Scientist: A lone tryptophan sits among the helices of this binding site, on a transporter from Clostridiaceae.

The target sequence, which may be one domain of the protein, is: MKKRFMIEQCRRLGIIHQEESEELKQEDELNSKWLIIHNDGHKELMNDFVKFLKSTDNEEKRVAKKWLKKSIKKSNDIIKKLDAKYNDFVNDEVMNQEDERIYHMNDGAICIAYTLINIIDKSKYISKLK

The starting design, an 80-residue minibinder, is: DEDEDEDDDDDEDDEDEADELLRRIAYEFTIFLFYRQIALLMSDDSSDGGDDEQKAIKKNRIKRKQKFIEYYRSRLKRMQ

Backbone model:
Amino acid sequence: MKKRFMIEQCRRLGIIHQEESEELKQEDELNSKWLIIHNDGHKELMNDFVKFLKSTDNEEKRVAKKWLKKSIKKSNDIIKKLDAKYNDFVNDEVMNQEDERIYHMNDGAICIAYTLINIIDKSKYISKLK
Amino acid sequence: DEDEDEDDDDDEDDEDEADELLRRIAYEFTIFLFYRQIALLMSDDSSDGGDDEQKAIKKNRIKRKQKFIEYYRSRLKRMQ
Repeated sequence: MKKRFMIEQCRRLGIIHQEESEELKQEDELNSKWLIIHNDGHKELMNDFVKFLKSTDNEEKRVAKKWLKKSIKKSNDIIKKLDAKYNDFVNDEVMNQEDERIYHMNDGAICIAYTLINIIDKSKYISKLK
Repeated sequence: DEDEDEDDDDDEDDEDEADELLRRIAYEFTIFLFYRQIALLMSDDSSDGGDDEQKAIKKNRIKRKQKFIEYYRSRLKRMQ
């Protein structure tokens, strides 16, 4: 796997997510707020992933995928703690705004991490389509 | 597969096609992930309940993910 290819995909995704967030801000809807935060989760994970790729000499697919899977586990553990915090209440209790933000940031990180794994697995196919 | 340097091809006029492919992969895969998460939330208690309307947090998460799916489907439709 070529890390320069993956760094470029993260750059392109960042532009796409920025376009989405700018569109969502104009809608001024409550669901748009949380999807913007979900996209911020994409950006945070991708920035960390790019830093990791630049810090390693090993370009094996399994190394990059292992890093992404560790990030998924970290975010899932955070969401699991939020679930436990709210699990035994009256079930109609609304999460406070900061916990909602943390949930959507981590849910976004999980989603983009799985997407990046899928891109890694398809990288030779994608390169040949050019 | 050694090759740190295949990157010379990446500067061609095909960037618009590469961006469209990446956007499609990202949106379709995100929608797939949201459907899988909804299925997991609905099946959490077992098959005996049928619907899991009694847990407000799960219901809100499902509703929210359905709204996200609608957004990404709208983006895909505008690409076509």

How do they meet?

Colleague: The binder's first helix runs from the target's Arg12 past Tyr114 to Asp107. Its second helix covers that tryptophan, Trp34, and reaches the target's Glu23 and Asp83. All structures and binding effects here come from computational prediction, not from laboratory measurement.

Scientist: What happens with Y27N, F29W, F68M and R78N together?

Colleague: That mutant is predicted to bind much more weakly than the start. It alters the binder's Tyr27, which hydrogen-bonds to target Glu20; Phe29, which lies against target Tyr114; Phe68, which rests on target Trp34 and Leu35; and Arg78, which pairs with target Glu23. No reliable binding arrangement emerges, so the new contacts are unknown and no single mutation can be blamed.

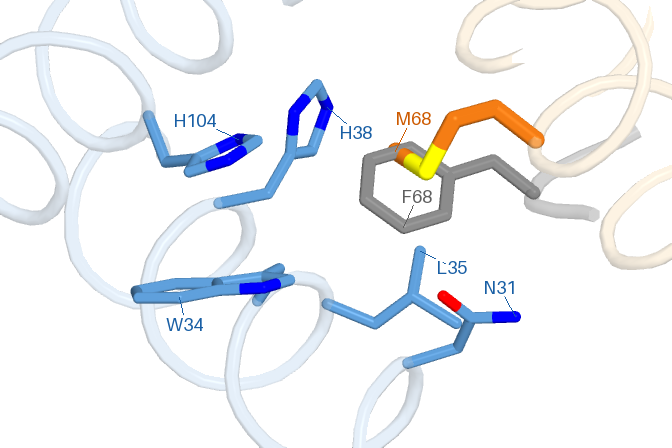
F68M near target Asn31, Trp34, Leu35 and His104, with the old side chain in gray, the new one in orange and target residues in blue. Here and below, any dashes link polar atoms that lie close in one sampled model; the description keeps to bonds found in a majority of the models.

Scientist: And E15F, F68M, Y71E and R78F?

Colleague: This comes out far behind in the prediction, again without a dependable pose. The binder's Glu15 and Arg78 form salt bridges with target Arg12 and Glu23, respectively, which phenylalanine cannot do. Y71E also puts an acid where tyrosine meets target Glu20 and Glu23, so repulsion may contribute.

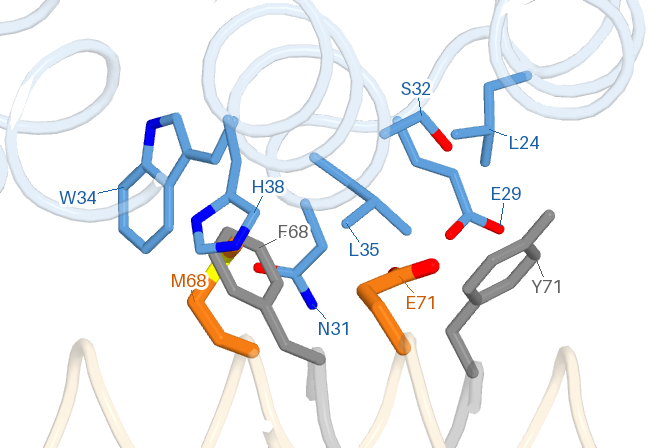
Y71E and F68M, with target Leu24, Asn31, Trp34 and Leu35.

Scientist: How about F29W, R61Y, R64I and K67D?

Colleague: The combination is predicted to be deleterious. The binder's Trp29 keeps target Thr115 and Asn118 but loses Tyr114. Its Tyr61 stays against target Tyr103 without arginine's salt bridge to Asp83, and its Ile64 gives up target Trp34, only grazing Asn31 and His104. Binder Asp67 turns a packing contact with target Asn31 into a hydrogen bond, apparently too little compensation.

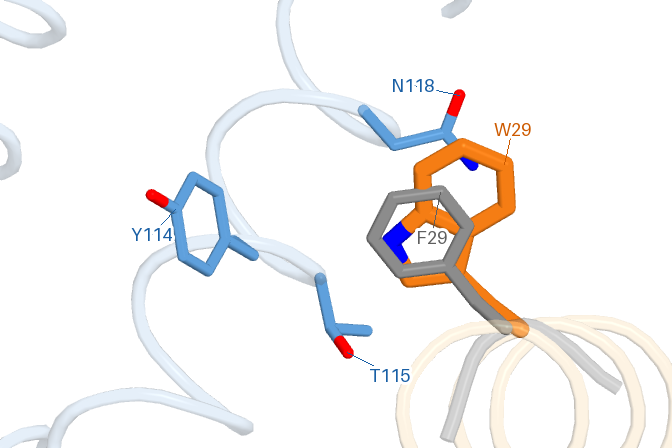
F29W beside target Tyr114, Thr115 and Asn118.

Scientist: What do I25V, F29L, R36Y and R75Y do?

Colleague: Predicted binding is much weaker, and the binder cannot be placed with confidence. Its Ile25, on target Ile126, and Phe29, on target Tyr114, both shrink, while Arg75 loses the charge that pairs with target Glu19 and Glu23. Binder Arg36 has no steady contact to lose. Poorer packing and lost charge pairing could both matter.

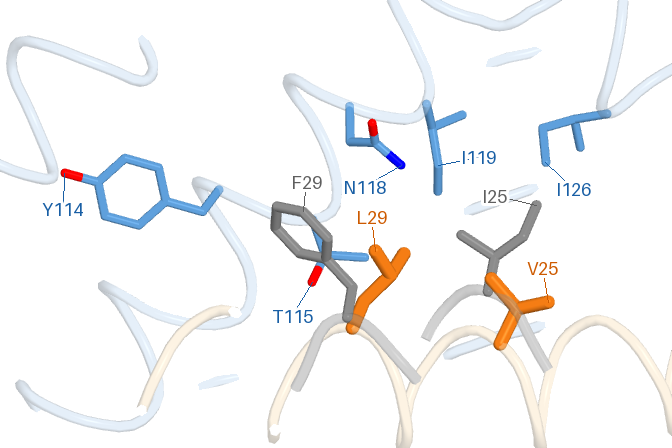
F29L and I25V, with target Tyr114, Thr115, Asn118 and Ile126.

Scientist: What about Y71L alone?

Colleague: It is predicted to bind much more weakly. The binder's Tyr71 lies against target Glu20, Leu24 and Leu35 and hydrogen-bonds to Glu23; with leucine, no convincing complex forms. Leucine is hydrophobic but lacks the ring's reach and the hydroxyl, suggesting that this partly greasy, partly acidic patch needs one or both.

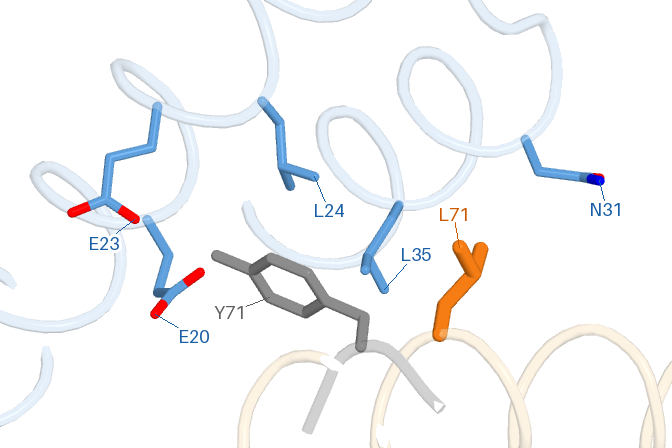
Y71L among target Glu20, Glu23, Leu24 and Leu35.

Scientist: And E15Q, A18E, K55L and R78K?

Colleague: That mutant comes out behind in the prediction. The salt bridge to target Arg12 moves from binder position 15 to the new Glu18, and position 55 stays out of steady contact. The binder's Lys78 fails to hold target Glu23 as arginine does. Its Tyr71 also loses the hydrogen bond to Glu23, and its Arg75 the bridge to target Glu19, so a loosened polar network may be the cost.

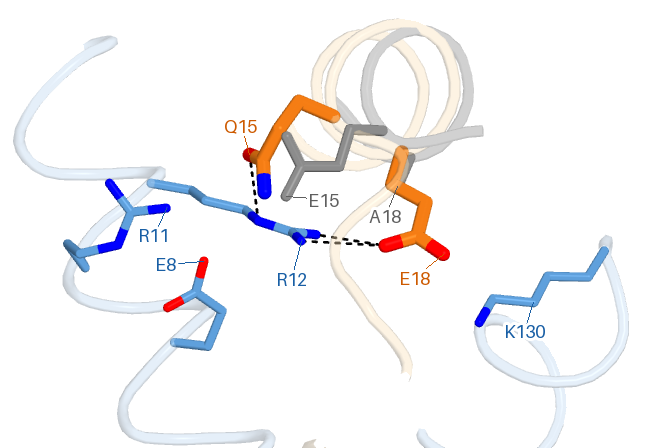
A18E and E15Q near target Glu8, Arg11 and Arg12.

Scientist: How does L21V fare?

Colleague: It is predicted to be neutral. The binder's Leu21 touches target Ile126 and Leu129, whereas the shorter valine keeps only Leu129. That contact with Ile126 seems dispensable, but nothing is gained, and the starting design remains the current lead.

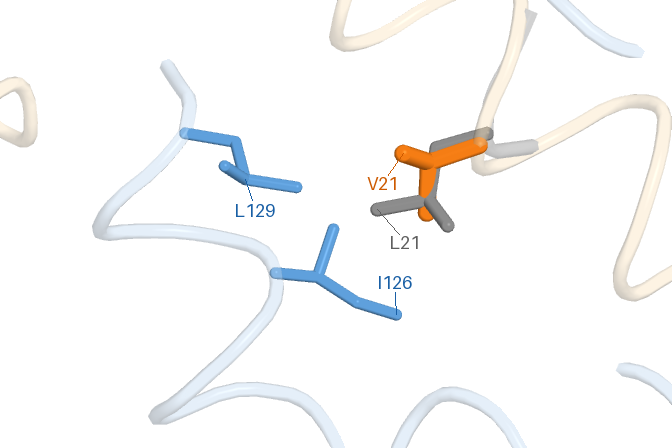
L21V beside target Ile126 and Leu129.

Scientist: What of E6L, R23K, Q37K and R61L?

Colleague: Together they are predicted to be strongly deleterious, leaving no trustworthy pose. In the current lead, binder Arg23 pairs with target Glu19, Gln37 hydrogen-bonds to target Asp107, and Arg61 pairs with target Asp83; the loop's Glu6 has no stable partner. Leucine cannot form a salt bridge, and the lysines may not reproduce the original geometry.

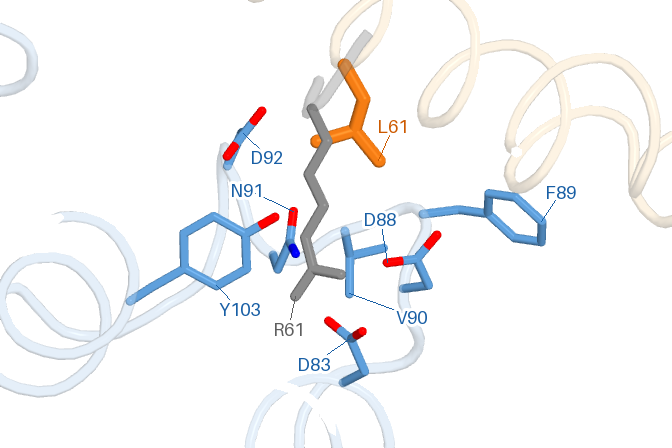
R61L with target Asp83, Asp92 and Tyr103.

Scientist: And Q54N?

Colleague: This mutant is predicted to bind much more tightly and becomes the current lead. Gln54, in the binder's loop just before the second helix, has no steady target contact, while asparagine hydrogen-bonds to target Asn87. The same amide on a shorter stem may sit better for anchoring the loop. Elsewhere, binder Tyr71 gains packing against target Glu23 and binder Leu22 loses target Ile119, so the effect may extend beyond the loop.

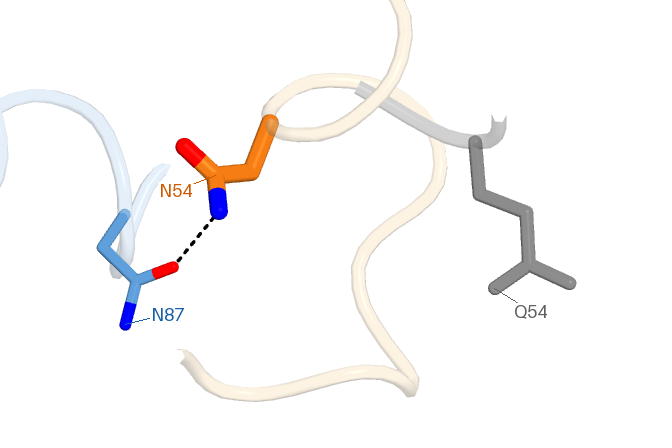
Q54N near target Asn87, with the old binder laid onto the new pose.

Scientist: With Asn54 carried forward, what does T30D do?

Colleague: It falls far behind in the prediction. The binder's Thr30, in the first helix, only brushes target Thr115. Aspartate presses against target Cys111 and the binder shifts, separating its Asn54 from target Asn87, Ile57 from target Tyr86 and Arg64 from target His104. A charge is probably hard to accommodate beside this uncharged patch.

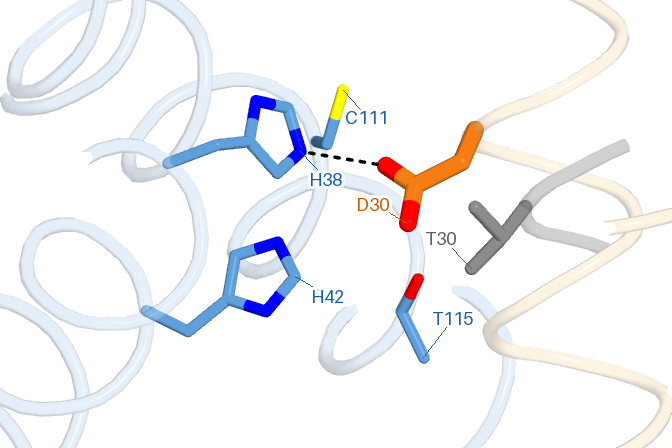
T30D with target His38, His42, Cys111 and Thr115.

Scientist: What about A18I?

Colleague: It is predicted to bind much more weakly. In the current lead, binder Ala18 nestles against target Leu129; isoleucine meets target Arg12 and Lys130 instead. Some contacts appear elsewhere, but binder Leu22, Ile25 and Tyr71 lose their packing on target Leu13, Ile126 and Glu23, respectively. The added bulk may disturb how the first helix seats.

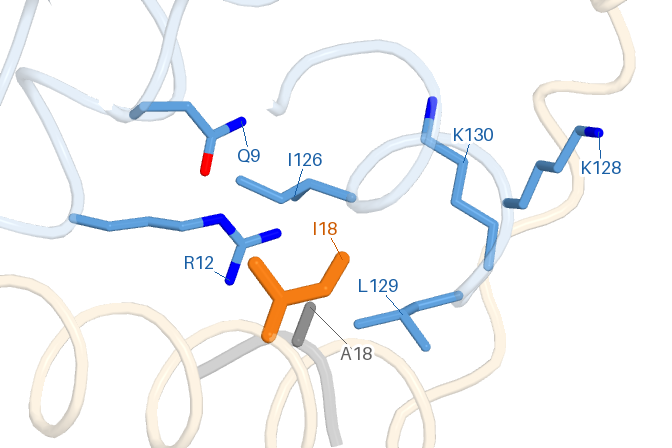
A18I near target Arg12, Ile126, Leu129 and Lys130.

Scientist: And A18P, R23K, F34Y and N54R?

Colleague: The set is predicted to be strongly deleterious. The binder shifts, its Pro18 exchanging target Leu129 for a backbone hydrogen bond with Arg12. Its Lys23 lacks arginine's bridge to target Glu19, and its Arg54 hardly reaches target Asn87. Binder Tyr34 leaves target His38 and hydrogen-bonds to Asp107, which loses its bridge to binder Lys65. The new hydrogen bonds seem not to repay those losses.

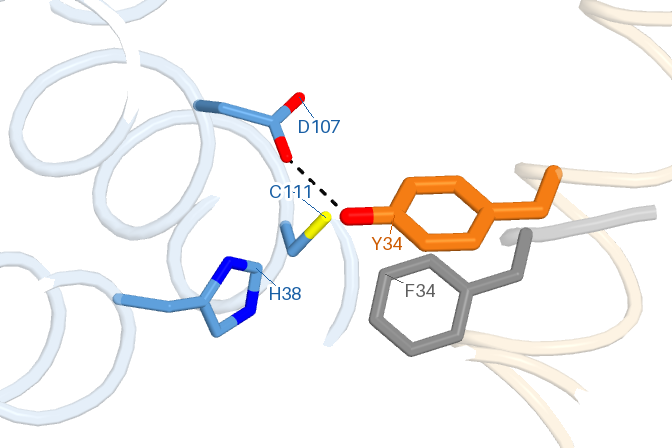
F34Y beside target His38, Asp107 and Cys111.

Scientist: How do D5R, F34W, R61Q and Y72T turn out?

Colleague: They come out far behind in the prediction, with no settled placement. Tryptophan may crowd the spot where binder Phe34 meets target His38 and Cys111. Glutamine removes the charge facing target Asp83, and threonine is probably too short to replace binder Tyr72 against target Glu20 and Leu35. The binder's Asp5 has no lasting contact.

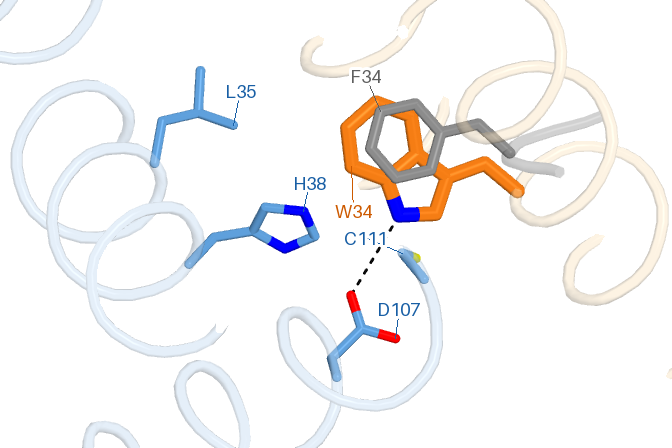
F34W with target Leu35, His38, Asp107 and Cys111.

Scientist: What does A56T change?

Colleague: Predicted binding is about the same, so it is not kept. The binder's Ala56, early in the second helix, has no regular partner. Threonine merely skims the target loop at Asp92, Glu93 and Val94, apparently too lightly to matter.

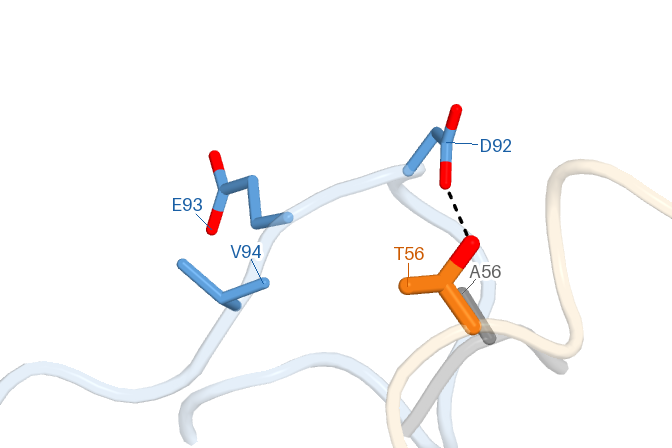
A56T near target Asp92, Glu93 and Val94.

Scientist: And L21Y, Y27F, R61Q and R75G?

Colleague: This mutant is predicted to bind much more weakly, and its pose is uncertain. The binder loses the Tyr27 hydroxyl facing target Glu20, along with the arginines paired with target Asp83, Glu19 and Glu23. Glycine may also loosen the second helix, while Tyr21 adds bulk where leucine meets target Leu129. These effects cannot be separated.

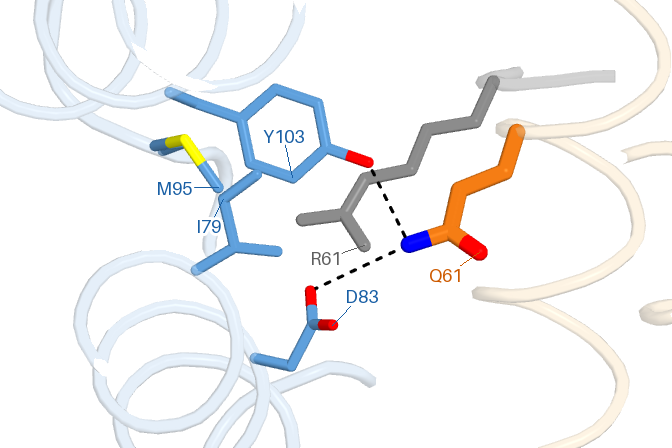
R61Q among target Ile79, Asp83, Met95 and Tyr103.

Scientist: What about D1S?

Colleague: It comes out level in the prediction, and the current lead stands. Neither aspartate nor serine at the binder's N-terminus holds on to the target, which fits the lack of effect.

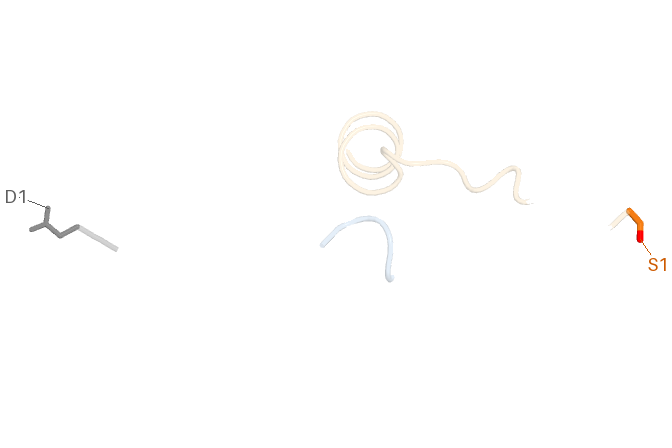
D1S, with the old binder laid onto the new pose and no target residue close enough to draw.

Scientist: How about D5Y, Q37H, D51N and R61F?

Colleague: That combination is predicted to be strongly deleterious. Binder His37 hydrogen-bonds to target Tyr103, replacing glutamine's bond to Asp107. Binder Phe61 packs against target Met95, Glu100, Tyr103 and His104 but forfeits the bridge to Asp83. Binder positions 5 and 51 remain unengaged. Extra packing seems a poor substitute for partnering those target acids.

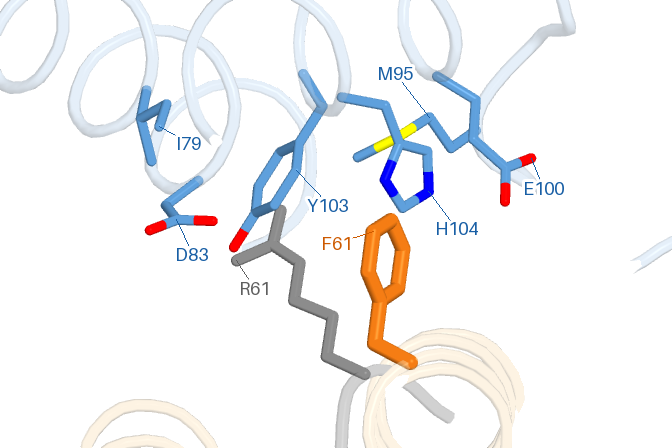
R61F with target Asp83, Met95, Glu100, Tyr103 and His104.

Scientist: And E2I, D52P, R64V and K67D?

Colleague: This mutant is predicted to bind more tightly and becomes the current lead. Binder Pro52 rests on target Asp83, where aspartate has no steady contact; it may stiffen the loop and relieve repulsion. Binder Asn54 switches from target Asn87 to the backbone of Tyr86 and Glu93, and binder Ile57 gains target Met95, although binder Phe34 loses target Cys111.

The binder's Val64 touches target Asn31, surrendering arginine's contacts with Trp34, Glu100 and His104. Its Asp67 hydrogen-bonds to that same Asn31, against which lysine only packs, and its Ile2 stays unengaged. K67D and a similar change at position 64 also occur in the deleterious mutant containing R61Y, so the context may matter, and no mutation can take sole credit.

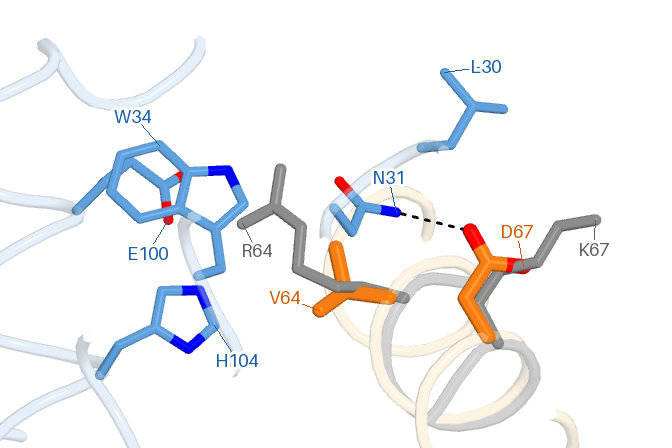
R64V and K67D near target Asn31, Trp34, Glu100 and His104.

Scientist: Which design is best overall?

Colleague: The one carrying E2I, D52P, Q54N, R64V and K67D. It is predicted to bind much more tightly than the start, with a confidently modelled interface.

Its sequence is: DIDEDEDDDDDEDDEDEADELLRRIAYEFTIFLFYRQIALLMSDDSSDGGDPENKAIKKNRIKVKQDFIEYYRSRLKRMQ

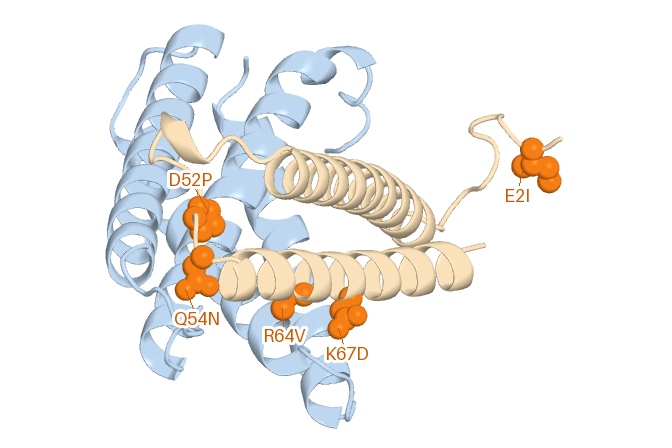
The whole final complex, with the target in pale blue, the binder in pale orange and side chains that differ from the start as orange spheres.

Scientist: So what does this target want from a binder?

Colleague: The predictions favor aromatic packing bordered by partners for the target's acids. The clearest case is binder Tyr71, against target Leu24, Leu35 and Glu23. Mutants with several changes suggest, less directly, keeping the binder's Phe29, Phe34 and Phe68 for packing, and its Tyr27 and Tyr72 for target Glu20. They likewise support binder arginines at 23, 75 and 78 for target Glu19 and Glu23, Arg61 for target Asp83, and Gln37 for target Asp107.

In the binder's connecting loop, the predictions favor a short amide at 54, with proline at 52 favored as part of a set that includes Val64 and Asp67. They favor keeping binder position 18 small and position 30 uncharged. They argue against replacing Tyr71 with leucine, and against trading the bonds to target Asp83 and Asp107 for extra packing.